The target is a putative pterin-4-alpha-carbinolamine dehydratase.

Target sequence: MPQDAKLSAEEIAHALEPLPGWEVKAGKLHKEYRFPDFSRAMGFMVTSAFAIEAMNHHPEWCNVYNRVTVELISHDVGGITRRDVRLAAKLEETAQKML

Starting nanobody, numbered sequentially along the chain: QVQLVESGGGLVQAGGSLRLSCAASGNNFTPFVGGWYRQTPGSQRELVATILPILPNSAGNTNYVDSVKGRFTISGDNAKNTVYLQMSSLKPEDTAVYYCNLLVDDLVRKRLYFYWGQGTQVTVSS

Structure prediction before any mutation:
């Protein structure tokens, strides 16, 4: 079965246009979310975990108080693929409901 | 291959409304990012609105240029492979050629492909 293709810089830039605050940083999709408080930040991560499990694609992320820093990469390809963009989009959808 | 057919443009008085449609034809693909751009003569093409994802069970994450916020609404219909731009409270400065753009997820090749429409003219008279 074919692997997901590694996206070019142009493809990534276009895909990020509807995803405010997402950028490429050190070869990964990157965003820092800031929520009103810790409970909202934790709610975002816990709620997102259901979609992450369903997609079978996991972020590298951490939480400090009201902030969640997210980095997305497809290690099997060594780059950014459509899976990373789909997850970024889902995280945006979930974050909008928690802010 | 995927073809985009844009429709819904035309002449409208200021304060009026138009609904642009962009239908993608073809098989074995899923529109992934939908976007509307506009261009006036002598200017670069400007992003108007985008929607991502066109995913199952999702209303999508939308983004708008500031000048259209509250007046324009982008939406998608995955069953019809169609992206819409509902334009309300139109102003003469909204006059432009509007272009549909789709980023398409090719499920067989596992790649993203970019497709542009031919453009539809929107003219808003005072």
């Amino acid at each position: 079965m074919p692997q997901d293709a590694k996206l070019s810089a142009e493809e990534i830039a276009h895909a990020l246009e509807p995803l405010p605050g997402w950028e490429v940083k050190a070869g990964k999709l990157h965003k820092e979310y800031r929520f009103p408080d810790f409970s909202r930040a934790m709610g975002f991560m816990v709620t997102s975990a259901f979609a992450i499990e369903a997609m079978n694609h996991h972020p590298e992320w951490c939480n400090v108080y009201n902030r969640v820093t997210v980095e997305l990469i497809s290690h099997d390809v060594g780059g950014i693929t459509r899976r990373d963009v789909r997850l970024a989009a889902k995280l945006e959808e979930t974050a909008q409901k928690m802010l | 291959q995927v073809q985009l057919v844009e429709s819904g443009g035309g002449l409208v008085q200021a304060g009026g409304s138009l609904r642009l449609s962009c239908a993608a034809s073809g098989n074995n693909f899923t529109p992934f990012v939908g976007g509307w751009y506009r261009q006036t003569p002598g200017s670069q093409r400007e992003l108007v609105a985008t929607i991502l994802p066109i995913l199952p069970n999702s209303a999508g994450n939308t983004n708008y240029v500031d000048s259209v916020k509250g007046r324009f609404t982008i939406s998608g219909d995955n069953a019809k492979n169609t992206v819409y731009l509902q334009m309300s409270s139109l102003k003469p400065e909204d006059t432009a050629v509007y272009y549909c753009n789709l980023l398409v997820d090719d499920l067989v090749r596992k790649r993203l492909y970019f497709y542009w429409g031919q453009g539809t003219q929107v003219t808003v008279s005072s």

All structures and binding effects described here are predictions, not measurements.

## Mutant 1: L112D

L112, in the binder's CDR3, rests against target L7 and R82. With aspartate there, the modelled interaction gets weaker, and no reliable pose emerges. Even beside an arginine, this position probably needs nonpolar packing more than a negative charge.

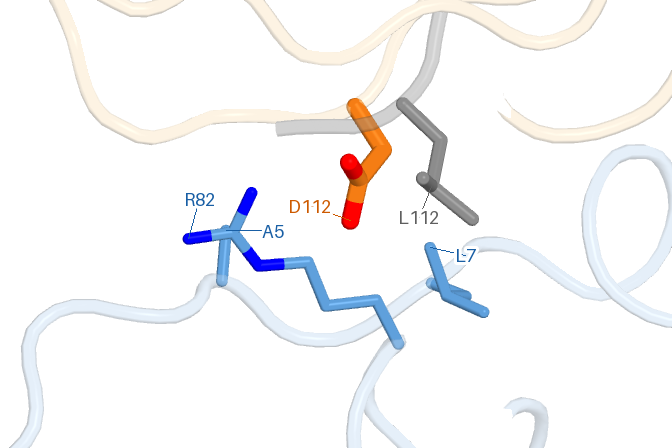
L112D with target A5, L7 and R82; the old side chain is gray, the new one orange and target residues blue. Each close-up shows one of several predicted models, with close polar atoms joined by dashes; the text follows the consensus of the predictions, so the two can differ.

## Mutant 2: F32D/F114S

F32 in CDR1 covers target V85 and R86, while F114 in CDR3 lies on target E11 and H14. The pair scores below the starting design and cannot be placed with confidence. Lost hydrophobic surface is a likely cause, though either mutation could be responsible.

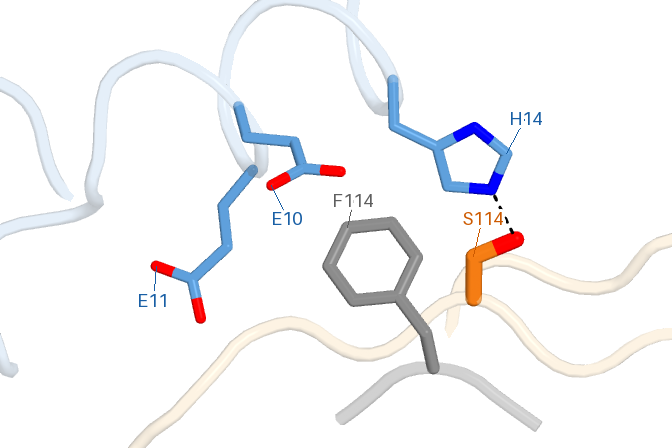
F114S beside target E10, E11 and H14.

## Mutant 3: V33F

V33 in CDR1 sits against target P18. Phenylalanine is predicted to be harmful here. The binding mode becomes uncertain, perhaps because the ring needs more room than the site offers.

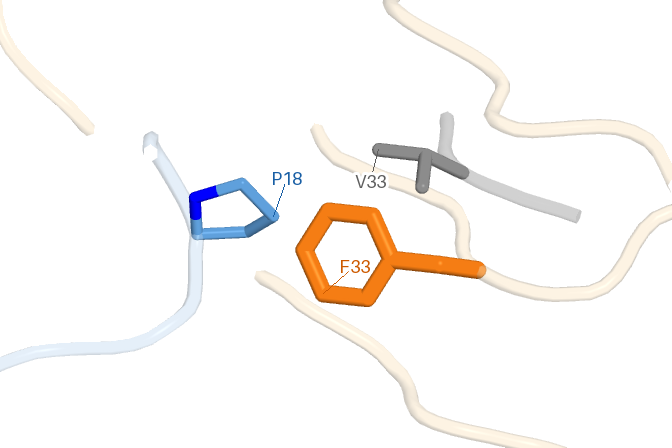
V33F next to target P18.

## Mutant 4: S58R/D105Y

S58 in CDR2 has no consistent target contact, whereas D105 in CDR3 forms salt bridges with target R82 and R86. The modelled interaction weakens, leaving no dependable pose. Removing the acid from two arginines is the likelier explanation, but S58R may contribute.

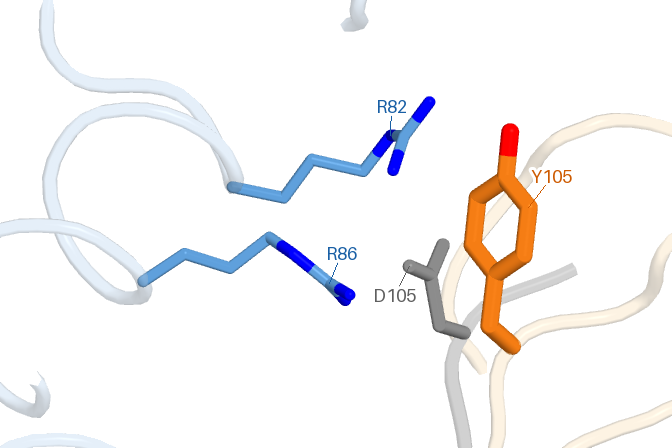
D105Y laid onto the earlier design's pose, with target R82 and R86.

## Mutant 5: T50S

T50 in CDR2 contacts target P18. The serine mutant scores above the starting design and becomes the best design so far. S50 still meets that proline, so the contacts do not explain the gain; shedding a methyl group may ease a tight fit.

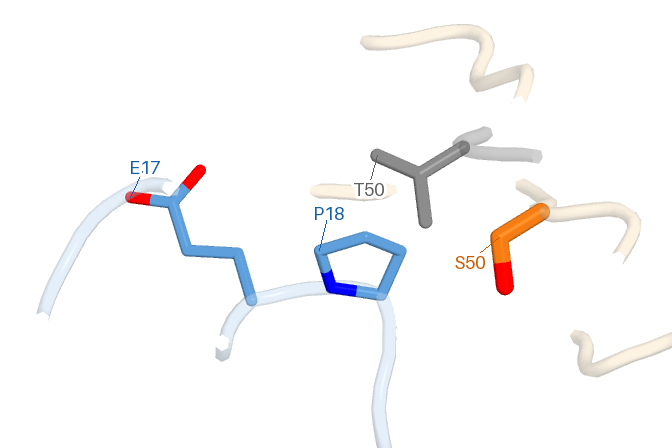
T50S near target E17 and P18.

## Mutant 6: F114I

Isoleucine replaces the CDR3 ring that lies on target E11 and H14. The modelled interaction gets stronger, and F114I is kept.

I114 retains both partners and adds target E10. In the binder framework, Y37 gains a hydrogen bond to target H14 and N61 settles against target P18 and L19, although binder R111 loses a salt bridge to target E11. A compact, branched hydrophobic side chain may fit this helix better.

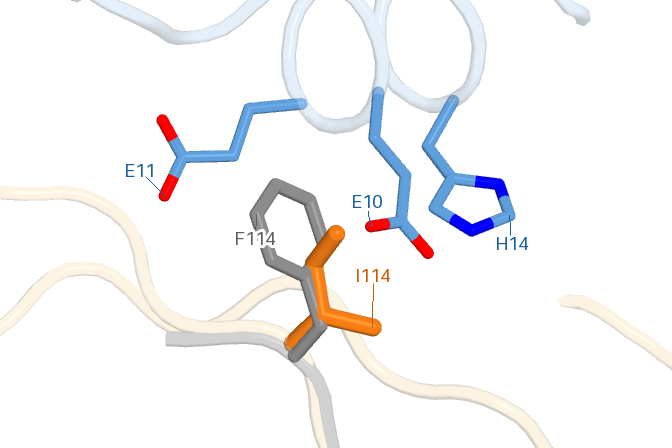
F114I with target E10, E11 and H14, the old binder laid onto the new pose.

## Mutant 7: I51K/R109L

I51 in CDR2 only grazes target P18, and R109 in CDR3 has no regular partner. Together the mutations are predicted to be helpful, and both carry forward. K51 remains marginal, L109 just brushes target Q3, and binder Y37 loses its hydrogen bond to target H14. These contacts offer no clear reason for the improvement.

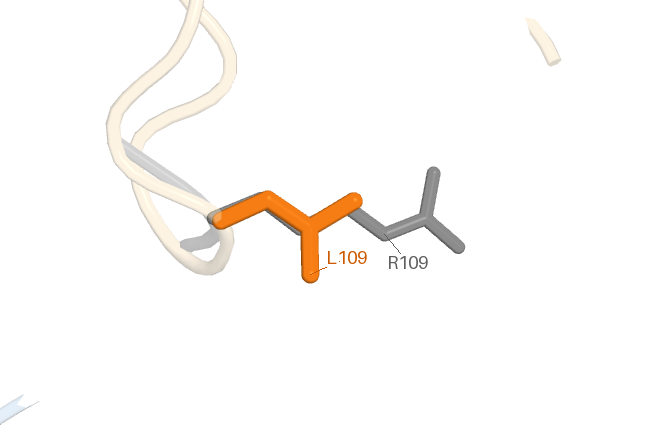
R109L, with no target residue close enough to draw.

## Mutant 8: F32M/P53L

F32 lies over target V85 and R86, and P53 in CDR2 scarcely reaches target E93. The modelled interaction becomes much stronger, making this the best design so far.

M32 keeps the ring's partners, while L53 has no stable target contact. Binder V33, I54 and L55 gain packing against target A15, R86 and A89, respectively, as binder N61 and K110 give up some contacts. Flexible methionine may fit better, or removing proline may let CDR2 settle onto the helix; the two effects cannot be separated.

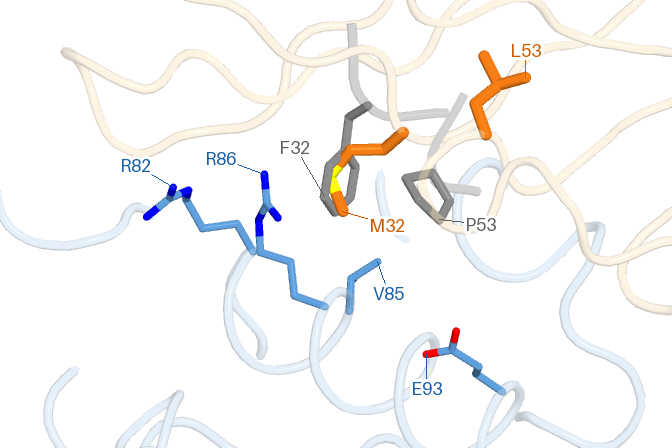
F32M/P53L with target R82, V85, R86 and E93.

## Mutant 9: L55P

L55 in CDR2 leans on target A89 and E93. Proline is predicted to be harmless but brings no clear gain, so leucine stays. P55 holds only target E93, binder N61 gains packing on target P18, and binder L103 leaves target H14. Contact with A89 from this position seems dispensable.

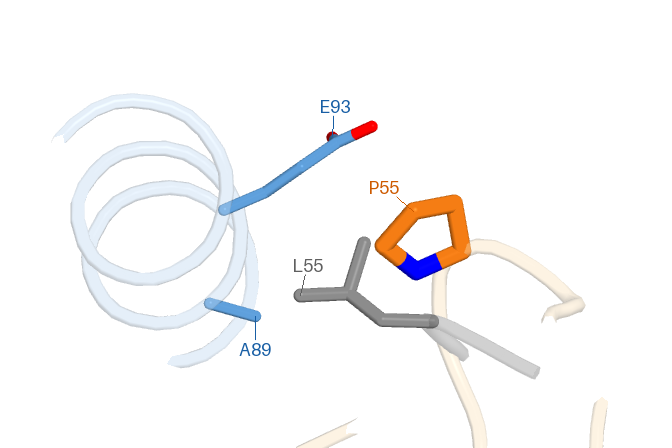
L55P beside target A89 and E93.

## Mutant 10: S50P/S58N

Both serines make only glancing contacts, S50 with target E17 and P18, and S58 with target Q96. This mutant scores below the best design so far.

P50 packs more fully against the same residues, and N58 stays peripheral. Binder Y37 and N101 gain hydrogen bonds to target H14, but binder N61 loses its bond to the backbone of target P18. Proline might distort the start of CDR2, though it is not tested alone.

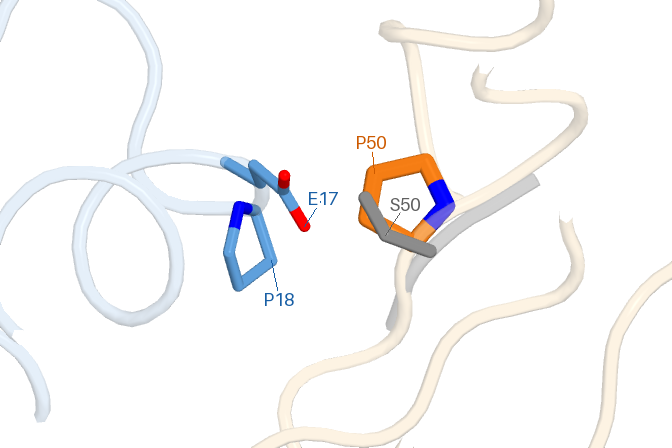
S50P against target E17 and P18.

## Mutant 11: D105M

D105 packs against target R82 and pairs its charge with both R82 and R86. Methionine makes the modelled interaction much weaker, with no trustworthy pose. As a single mutation, it suggests that those salt bridges anchor the binder and that a neutral chain cannot replace them.

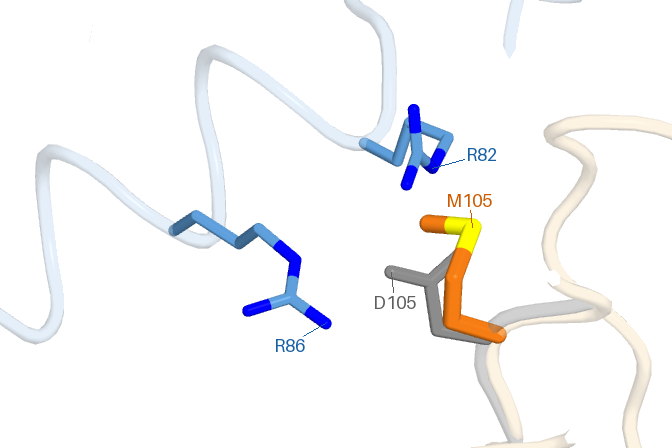
D105M laid onto the earlier design's pose, with target R82 and R86.

## Mutant 12: T30D/V33R

In CDR1, T30 skims target R86 and V33 nestles against target A15 and P18. The combination is predicted to be harmful.

D30 nevertheless forms a salt bridge with target R86. R33 forms another with target E17, packs against H14 and P18, and hydrogen-bonds to the H14 backbone, but lacks the A15 contact. Fitting a long, charged chain into a small nonpolar site may cost more than these bonds return.

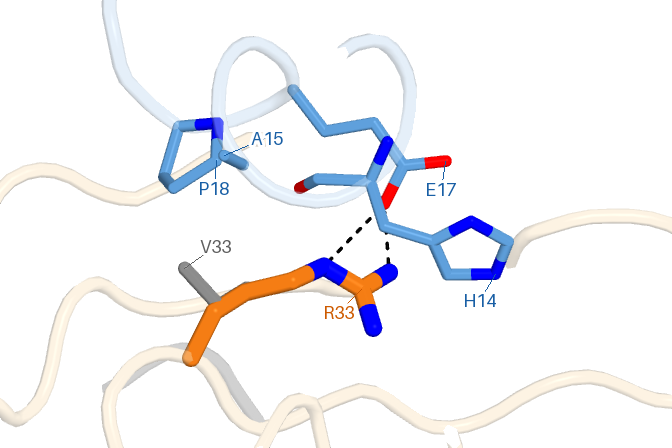
V33R among target H14, A15, E17 and P18.

## Mutant 13: T30D/R111F

T30 lies at the edge of target R86, and in the best design so far, R111 in CDR3 forms a salt bridge with target E11. The mutant scores far below that design.

D30 again pairs with target R86, while F111 rests on target A5. Binder K110 loses its packing on target D4 and its backbone hydrogen bond with A5, and binder L103 leaves target H14. The lost charge pair and a disturbed CDR3 are plausible causes, though T30D may share the blame.

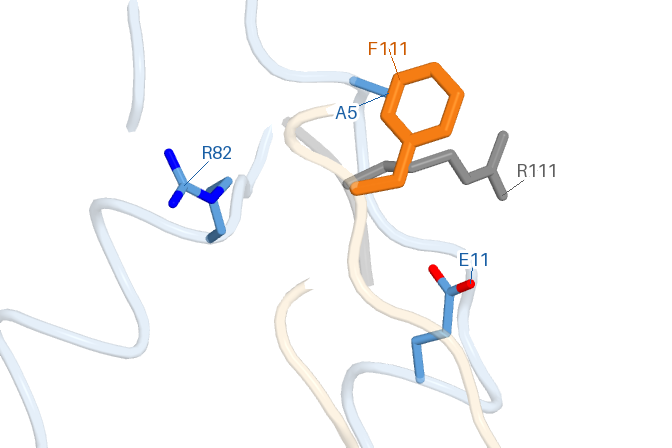
R111F with target A5, E11 and R82.

## Mutant 14: T30Y/V33M

These mutations replace T30, in faint contact with target R86, and V33, seated on target A15 and P18. The modelled interaction weakens sharply.

Y30 remains marginal, and M33 additionally reaches target L19. Binder Y37 and N101 gain contacts, but I54, N61 and I114 lose theirs with target R86, the P18 backbone and E10, respectively. Extra bulk at position 33 may shift the binder, consistent with the phenylalanine and arginine results, although T30Y could also matter.

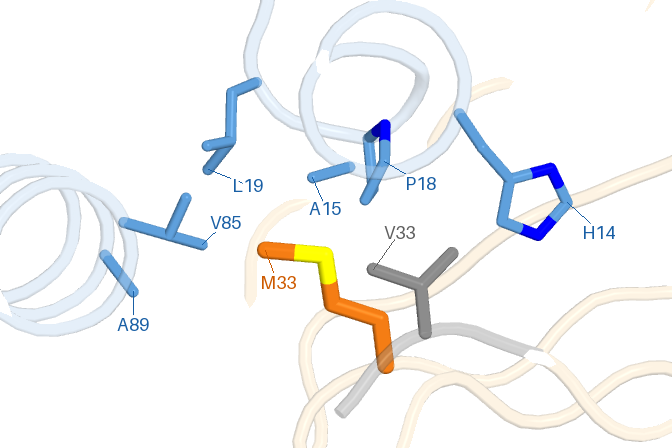
V33M amid target H14, A15, P18, L19, V85 and A89.

## Mutant 15: S50E

S50 lightly touches target E17 and P18. Glutamate is predicted to be very harmful. E50 presses against target E17, so like-charge repulsion is the probable cause. Binder V33, L52 and N61 also lose contacts with target A15, L19 and E92, respectively, while binder N101 gains a hydrogen bond to target H14.

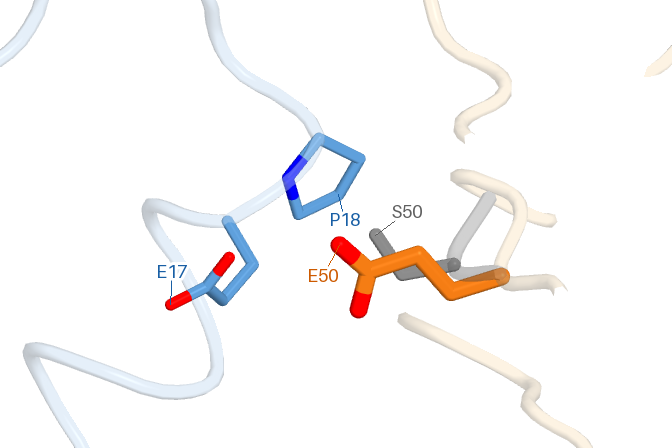
S50E beside target E17 and P18.

## Mutant 16: D105F/L107F

D105 bridges target R82 and R86, which its CDR3 neighbor L107 only brushes. With two phenylalanines, the design scores far below the best so far, and its placement is uncertain. Losing the aspartate is probably enough to explain this, as D105M suggests; the effect of L107F is unknown.

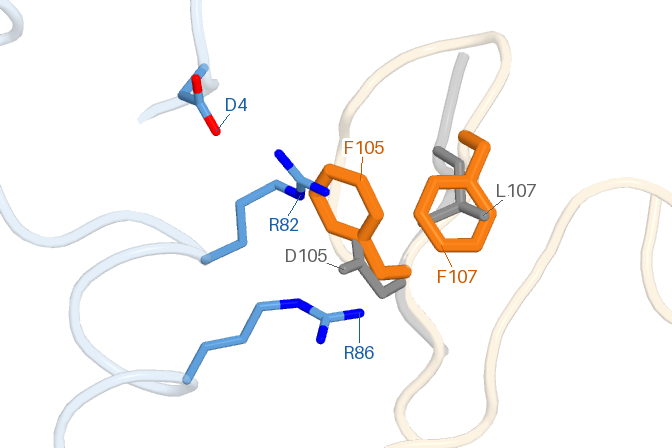
D105F/L107F laid onto the earlier design's pose, with target D4, R82 and R86.

## Mutant 17: S50Y/K110F

S50 sits just within reach of target E17 and P18. K110 in CDR3 lies along target P2, D4 and R82 and shares a backbone hydrogen bond with target A5. The modelled interaction gets much weaker, and no convincing pose remains. Tyrosine may crowd position 50, or a rigid ring at 110 may fit the target's N-terminal loop poorly.

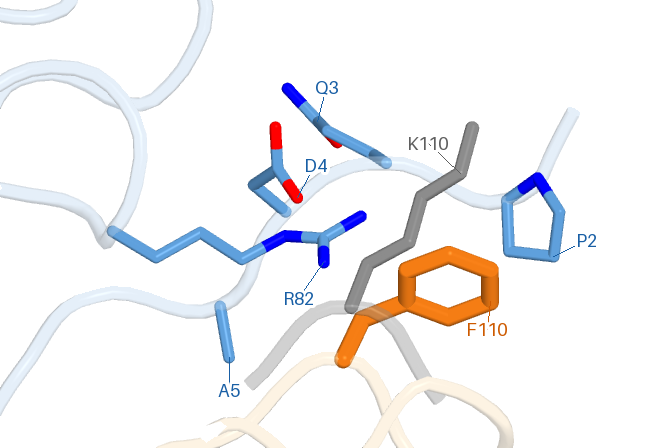
K110F with target P2, Q3, D4, A5 and R82.

## Mutant 18: I54E/I114D

I54 in CDR2 rests on target R86, and I114 covers target E10, E11 and H14. Making both acidic is predicted to be strongly harmful.

E54 gains a salt bridge to target R86, but D114 trades its packing for a hydrogen bond to target H14. Binder V33 and L55 also lose target A15 and A89, respectively. An acid near two glutamates is a plausible liability, though neither mutation is isolated.

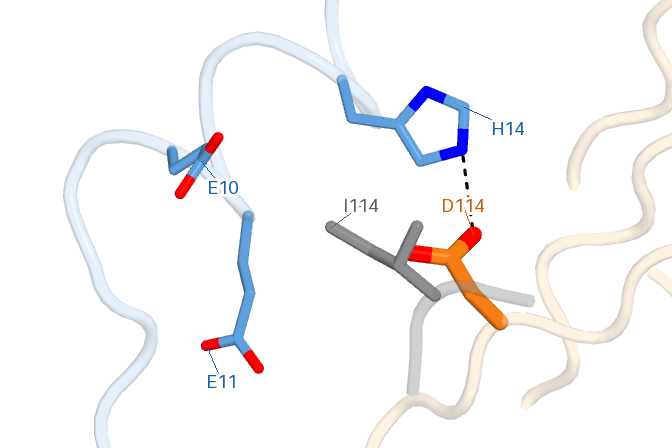
I114D beside target E10, E11 and H14.

## The resulting design

The best design overall carries F32M/T50S/I51K/P53L/R109L/F114I. It scores far above the start, and its interface is predicted with confidence.

Final sequence: QVQLVESGGGLVQAGGSLRLSCAASGNNFTPMVGGWYRQTPGSQRELVASKLLILPNSAGNTNYVDSVKGRFTISGDNAKNTVYLQMSSLKPEDTAVYYCNLLVDDLVLKRLYIYWGQGTQVTVSS

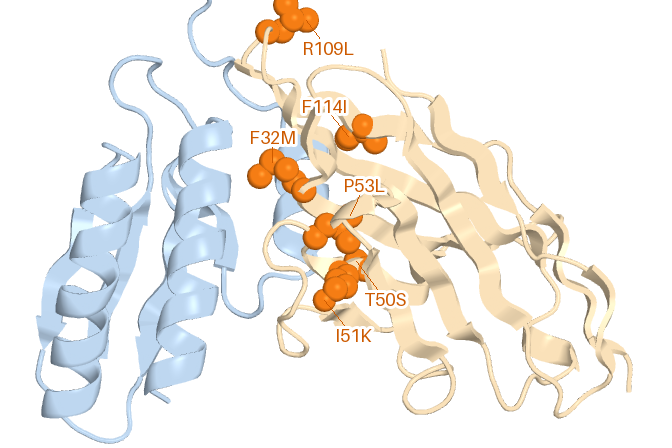
The whole final complex, with the target pale blue, the binder pale orange and side chains that differ from the start as orange spheres.

## What this target wants

In CDR3, the predictions favor an acid at 105 facing target R82 and R86, leucine at 112 against target L7 and R82, and a compact hydrophobic residue at 114 over target E10, E11 and H14. Paired mutations also support keeping K110 along the target's N-terminal loop and R111 opposite target E11.

In CDR1 and CDR2, they favor a nonpolar chain such as methionine at 32 on target V85 and R86, and small residues around target P18: valine at 33 and serine at 50. Binder L52, I54 and L55 add hydrophobic packing, with 55 tolerating proline, while framework N61 and N63 hydrogen-bond to the target backbone.

The predictions argue against removing the charge at 105, adding bulk at 33 or 50, and placing acids at 50, 112 or 114. New salt bridges are no guarantee of progress: the mutants that add them at 30, 33 or 54 all weaken the modelled interaction.